# A nanobody interface on a Halobacillus PilZ domain-containing protein

The nanobody studied here covers a patch of the Halobacillus PilZ domain-containing protein formed by β-strands and a neighbouring helix, where hydrophobic side chains lie among charged ones. Nothing was measured experimentally; all structures and binding effects are computational predictions.

Target sequence: MRYKRHETLRYKFKDPLPASFKIIKIDDHAVDTTQGHGHIINMSPGGLRLAINLKLPAKQKVQLFVETTILNHSLHFISDVVWTKPVGSTQHYGLIFIDDHHEEIMKILKEYHKKQQSNFLLG

Starting nanobody: QVQLQESGGGLVQAGGSLRLSCAASGRLSRNSVVGWFRQAPGKEREFVAAIILIVDSTKYVDSVKGRFTISRDNSKNTVYLEMNSLKPEDTAVYYCGANNRITVTENRWGEMKYWGQGTQVTVSS

In silico complex, binder last:
């Protein structure tokens, strides 16, 4: 995990993004689970916050496959669950991506932000 | 170390079908992405289809949706591209590519670590 002091971008989506997820690993064991659905609350180049109705196993290491679409980009992530927080009737999970795609994610988030600004100014 | 070998290319008339195979020697992990790419003369290599092995999720370029199907055979360590309703513009060298990790975007050429040597597909009018 690299230390970055000045290029951290965390984008909070005005309308949370639809996403799908699967649990793919619990502790040291690969698992095959059915697809779940949720919403991405925010995203940075290194992780995201996922809101779902499922309580994941406590005190176990859980790895999720997460898929979403941002503009014309299909994105998929393998991520580790690093925290959880109950929010009303849902659970929010902090996820950290296991692969380093910081540059590409930042480019996509900046593009999305620009398009949101254009739509705001026009409408 | 993973080596990829494509097979199944050839000459076919427009409207015909071909099935390409990508056999891996060595072990692809469950979190691997395997994709098919093609390069026509004088053009850049373009993405065709991919399968994310851990979830069996498939992606396709729009121009082949409904005509091409990517699949795998877990027991043979092989990924297939079934190509139906072929058109002359599908003529290209088809390459199999793999990465041992799921990528954030499936259309990045630099994300594949292993490549096969390619198989020619020629669709005559």
């Amino acid at each position: 995990m690299r230390y970055k002091r000045h290029e951290t971008l965390r984008y909070k989506f005005k309308d949370p993004l639809p996403a799908s997820f699967k649990i793919i690993k619990i502790d040291d064991h690969a698992v095959d689970t059915t697809q779940g659905h949720g919403h991405i609350i925010n995203m940075s180049p290194g992780g995201l916050r996922l809101a779902i109705n499922l309580k994941l196993p406590a005190k176990q290491k859980v790895q999720l496959f997460v898929e979403t679409t941002i503009l014309n980009h299909s994105l998929h992530f393998i991520s580790d669950v690093v925290w959880t927080k109950p929010v009303g009737s849902t659970q929010h999970y902090g996820l950290i991506f296991i692969d380093d795609h910081h540059e590409e994610i930042m480019k996509i988030l900046k593009e999305y932000h620009k398009k949101q600004q254009s739509n705001f100014l026009l409408g | 170390q993973v080596q990829l070998q494509e097979s199944g290319g050839g000459l076919v008339q427009a409207g015909g079908s071909l099935r390409l195979s990508c056999a891996a020697s060595g072990r692809l992990s469950r979190n691997s992405v395997v994709g098919w790419f093609r390069q026509a003369p004088g053009k850049e290599r373009e993405f065709v289809a991919a399968i994310i092995l851990i979830v069996d999720s498939t992606k396709y370029v729009d121009s082949v949706k409904g005509r091409f199907t990517i699949s795998r055979d877990n027991s043979k360590n092989t990924v297939y591209l079934e190509m139906n309703s072929l058109k002359p513009e599908d003529t290209a060298v088809y390459y199999c590519g793999a990465n041992n990790r799921i990528t954030v975007t499936e259309n990045r050429w630099g994300e594949m670590k292993y490549w096969g040597q390619g198989t020619q597909v020629t669709v005559s009018s």

Residues are numbered sequentially along each chain, not by an antibody scheme. Each mutant is made from, and compared with, the parent sequence, meaning the best design so far.

## Acidic residues of CDR3

The mutation E111D shortens the binder's Glu111, which lies near the like-charged Glu104 of the target. For E111D, predicted binding is steady. Asp111 makes no lasting contact, suggesting that the repulsion costs little, and the parent sequence is kept.

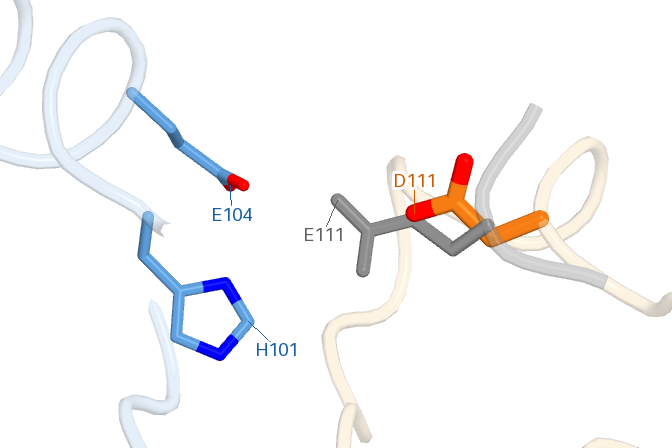
E111D near target His101 and Glu104, with the old side chain gray, the new one orange and target residues blue. Each close-up shows one of several predicted models, with close polar atoms joined by dashes; some don't hold up in repeat predictions, and the text doesn't count them.

E106D shortens Glu106, which has no stable target contact. With this mutation, modelled binding improves, and the mutant becomes the parent sequence. Asp106 grazes target Ser74, so the shorter acid may fit better beside that strand.

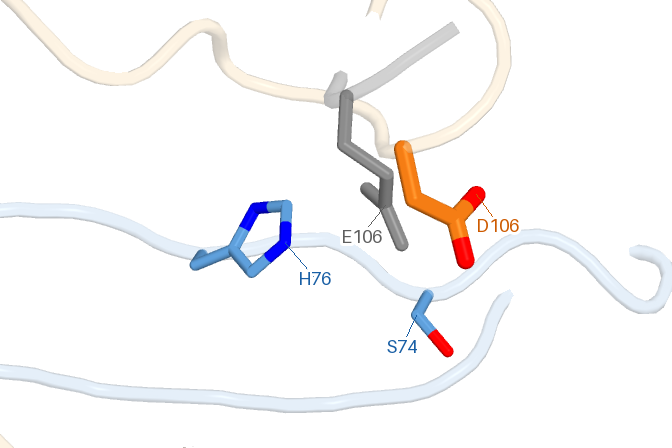
E106D with target Ser74 and His76.

## CDR2 and the strand face

V55D replaces Val55, which rests against target Lys22 and Phe65. Given V55D, predicted binding drops sharply, and the mutation is discarded. No reliable pose emerges. Despite the nearby lysine, a carboxylate is probably costly to bury against an aromatic ring.

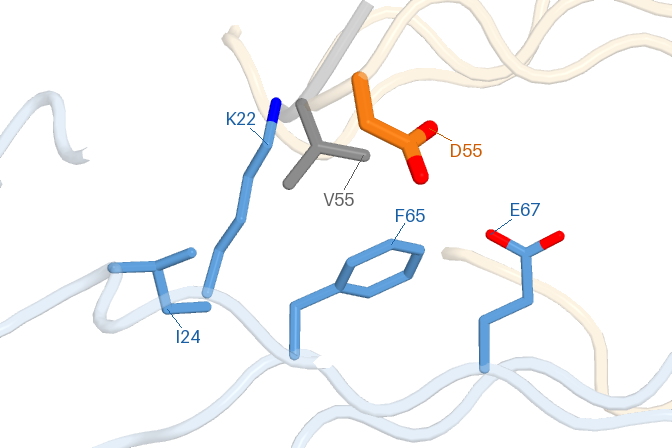
V55D with target Lys22, Ile24, Phe65 and Glu67.

I54V and N107S come together. Ile54 contacts target Ile24, Phe65 and Ile78, while Asn107 in CDR3 has no regular partner. With both engineered in, the target is expected to find the nanobody a tighter partner, and both are carried forward. Val54 retains Phe65 and Ile78, and Ser107 gains nothing, so the contacts neither explain the gain nor assign it to one mutation.

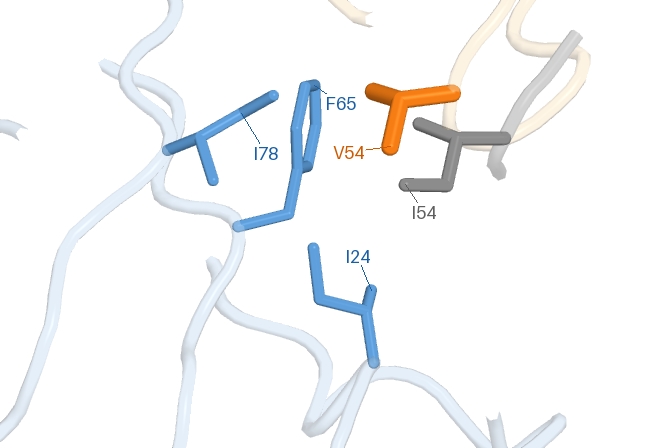
I54V with target Ile24, Phe65 and Ile78.

I52L and V54A alter Ile52, which lies on target Phe65 and His76, and Val54, which meets Phe65 and Ile78. If both were made, binding would be severely compromised according to the prediction, so neither is kept. The complex has no dependable pose. Both remove β-branching and alanine also loses bulk, so either could spoil the hydrophobic fit.

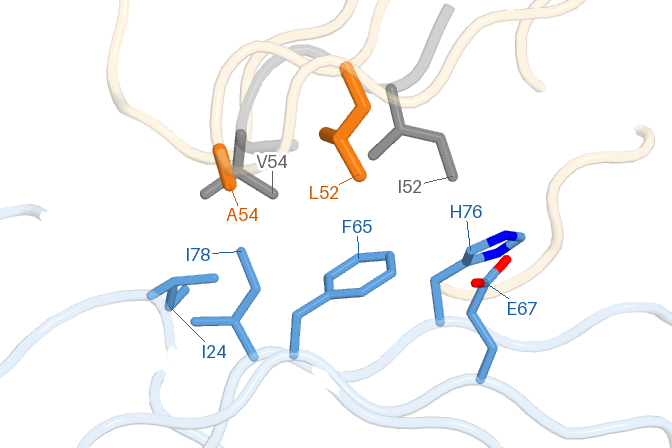
I52L and V54A with target Ile24, Phe65, Glu67, His76 and Ile78.

## CDR1 at the edge of the patch

R30H replaces the binder's Arg30, which hydrogen-bonds to target Gln63 and sits near the positive Lys25. The R30H variant is predicted to bind worse and is set aside. His30 holds no contact, suggesting that arginine's reach outweighs its charge repulsion.

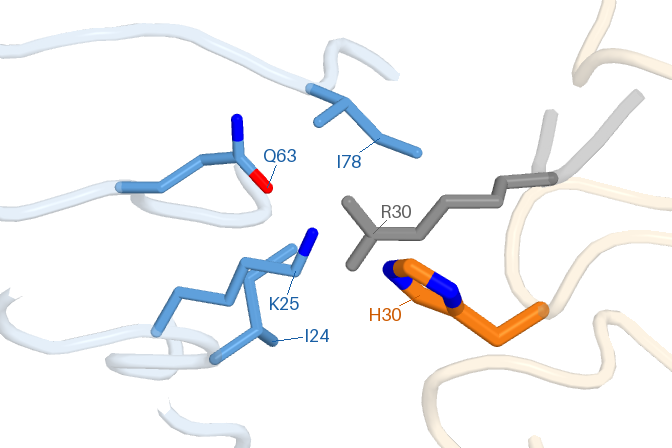
R30H with target Ile24, Lys25, Gln63 and Ile78.

R30Q changes the same arginine, alongside N31K at Asn31, which leans on target Ile78. For this pair, computed binding is lower, and the parent sequence stands. Lys31 keeps Ile78, reaches target Ile98 and forms a salt bridge with target Asp99, but Gln30 loses contact. Losing arginine may again be the cost, although the lysine's effect is not isolated.

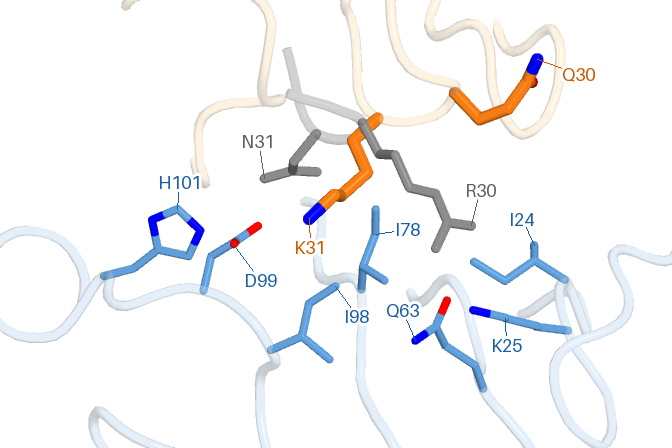
R30Q and N31K with target Lys25, Gln63, Ile78, Ile98 and Asp99.

## CDR3 between strand and helix

N100L and T103Q replace Asn100, which brushes target His101, and Thr103, which contacts target Leu75 and hydrogen-bonds to Glu104. Modelled binding is essentially unaffected, and neither is retained. Leu100 has no partner, and Gln103 only skims target His76 and Glu104. Gains elsewhere, including a salt bridge from binder Arg101 to target Asp99, may offset these losses and that of Val54's contact with Phe65.

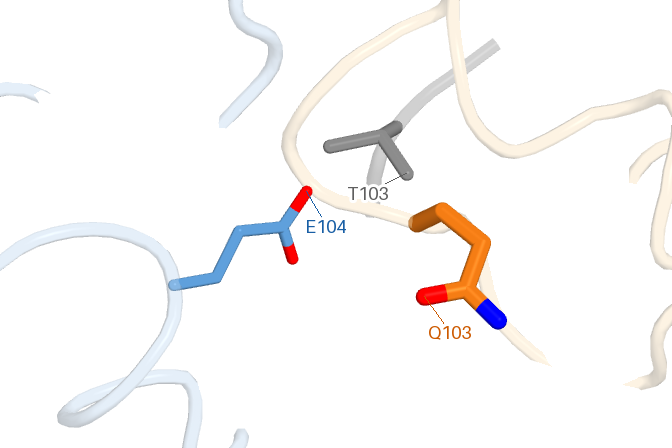
T103Q near target Glu104, with the old binder laid onto the new pose.

T105S removes a methyl group from the binder's Thr105, which lightly touches target Ser74. Given T105S, predicted binding rises, and this becomes the parent sequence. Ser105 forms a backbone hydrogen bond with target Glu104, as binder Val104 does with His76, while Asp106 and Ser107 settle against target Ser74 and His73. Although Val54 leaves Phe65, the smaller residue may let CDR3 seat more closely.

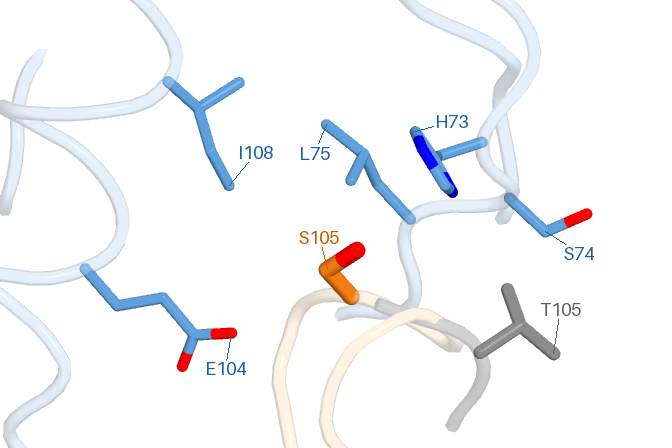
T105S with target His73, Ser74, Leu75, Glu104 and Ile108, with the old binder laid onto the new pose.

N100Q and E111D affect binder residues that now lack lasting contacts. With both introduced, the target is expected to find the nanobody an unchanged partner, so the parent sequence remains. Neither replacement engages the target, which may explain the tolerance, although binder Arg108 stops packing against target Glu104.

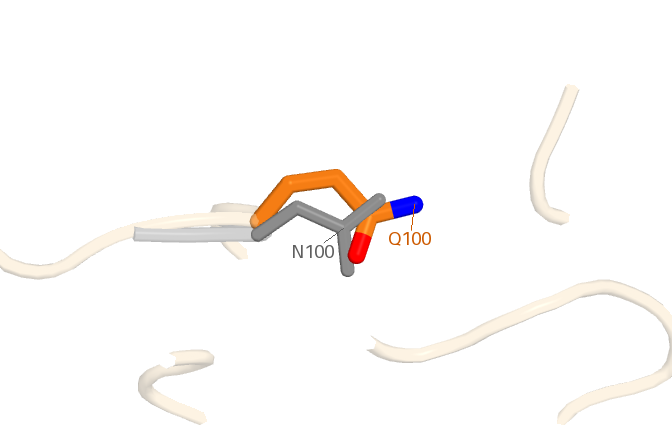
N100Q, with no target residue close enough to draw.

## The surroundings of target His76

N31Q lengthens Asn31, beside target Ile78, and S57Y enlarges Ser57 of CDR2, which grazes target Glu67. If these were made, predicted binding would be heavily compromised, and both are dropped. Gln31 adds target Ile98, while Tyr57 hydrogen-bonds to Glu67 and packs against it and His76. CDR3, however, loses the Val104 backbone bond to His76 and the hold of Asp106 and Ser107 on His73. The tyrosine may crowd CDR3, but neither mutation is tested alone.

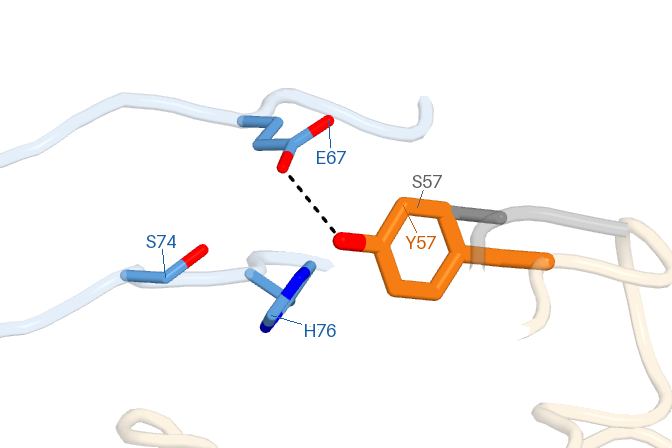
S57Y with target Glu67, Ser74 and His76.

T103P and W109F change Thr103, in light contact with target His76 and Glu104, and Trp109, which rests on His76. This variant binds better in the prediction and becomes the parent sequence. Phe109 preserves the His76 packing and Pro103 grazes that residue, while binder Val104 loses a backbone bond to target Glu104. Proline may stiffen the loop, or the smaller ring may fit better; their contributions cannot be separated.

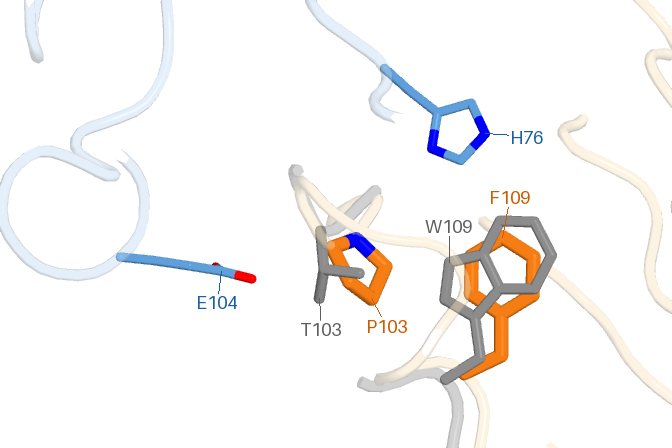
T103P and W109F with target His76 and Glu104.

## CDR1 and the flank of CDR3

L28T replaces Leu28, a CDR1 residue without a stable target contact. For L28T, predicted binding is lower, and the mutation is not kept. Thr28 also has no partner, while binder Asp106 trades a hydrogen bond to the target's Ser74 backbone for one to His76. Local contacts do not explain the loss.

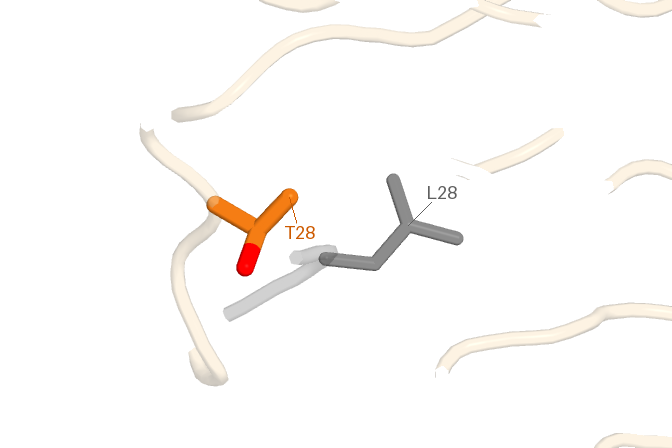
L28T, with no target residue close enough to draw.

S32G removes the side chain of Ser32, likewise out of regular contact. Here modelled binding improves, giving a new parent sequence. Gly32 stays clear of the target, binder Val104 regains its backbone bond to target Glu104, and Arg30 releases target Ile24 and Ala30. Any benefit is presumably indirect, perhaps through greater backbone freedom.

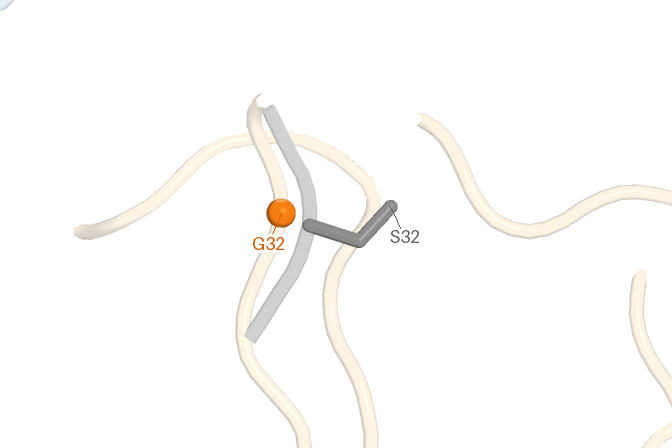
S32G, with no target residue close enough to draw.

F109V replaces the ring of Phe109, which lies against target His76. Given F109V, predicted binding drops steeply, and phenylalanine is retained. Val109 has no steady contact. Despite new hydrogen bonds elsewhere, binder Lys59 and Arg101 lose their salt bridges to target Glu67 and Asp99, and Val104 leaves target Leu75. An aromatic ring here probably helps position the wider interface.

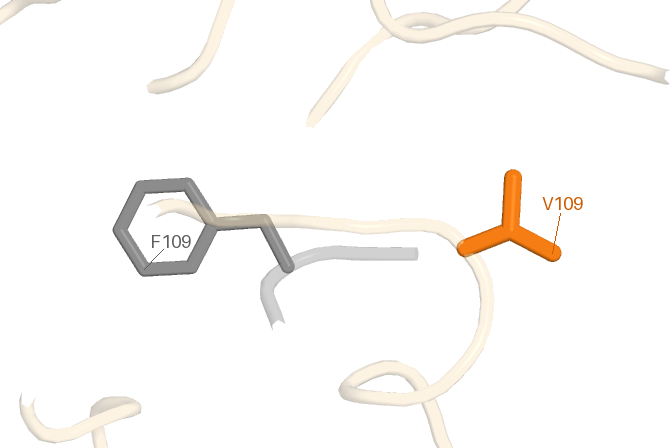
F109V, with the old binder laid onto the new pose and no target residue close enough to draw.

## What the target favors

The best design carries S32G, I54V, T103P, T105S, E106D, N107S and W109F. It is predicted to bind far better than the starting nanobody, with a confidently modelled interface.

Final nanobody: QVQLQESGGGLVQAGGSLRLSCAASGRLSRNGVVGWFRQAPGKEREFVAAIILVVDSTKYVDSVKGRFTISRDNSKNTVYLEMNSLKPEDTAVYYCGANNRIPVSDSRFGEMKYWGQGTQVTVSS

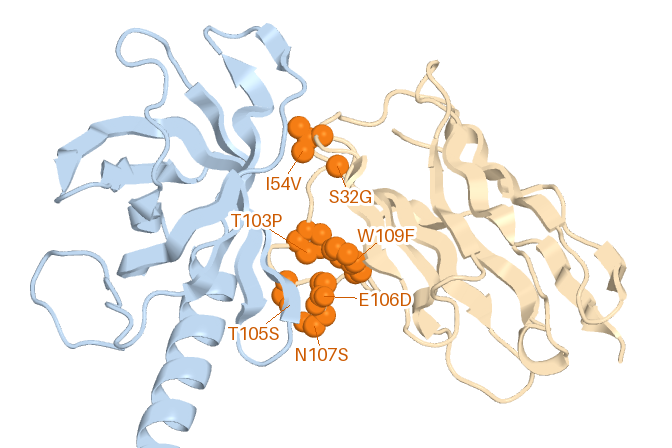
The final complex, with the target pale blue, the binder pale orange and side chains that differ from the start as orange spheres.

The predictions favor β-branched hydrophobic residues at binder positions 52, 54 and 55, around target Phe65, and an aromatic at 109, which joins Ile52 and Ile102 on target His76. Binder Val104 sits among target Leu75, Phe77, His101, Glu104 and Ile105 and pairs its backbone with His76. Short polar residues suit binder positions 105 to 107, with Asp106 bonding to target His73 and Ser74. Binder Lys59, Arg101 and Arg108 supply positive partners for target Glu67, Asp99 and Glu104, respectively, though none is varied.

In CDR1, the predictions favor leucine at 28, arginine at 30 and glycine at 32, while positions 100 and 111 in CDR3 appear tolerant. They argue against an acid at 55, a small aliphatic residue at 109, the pairs I52L with V54A and N31Q with S57Y, and added contacts that come at the expense of CDR3's hold on the target strand.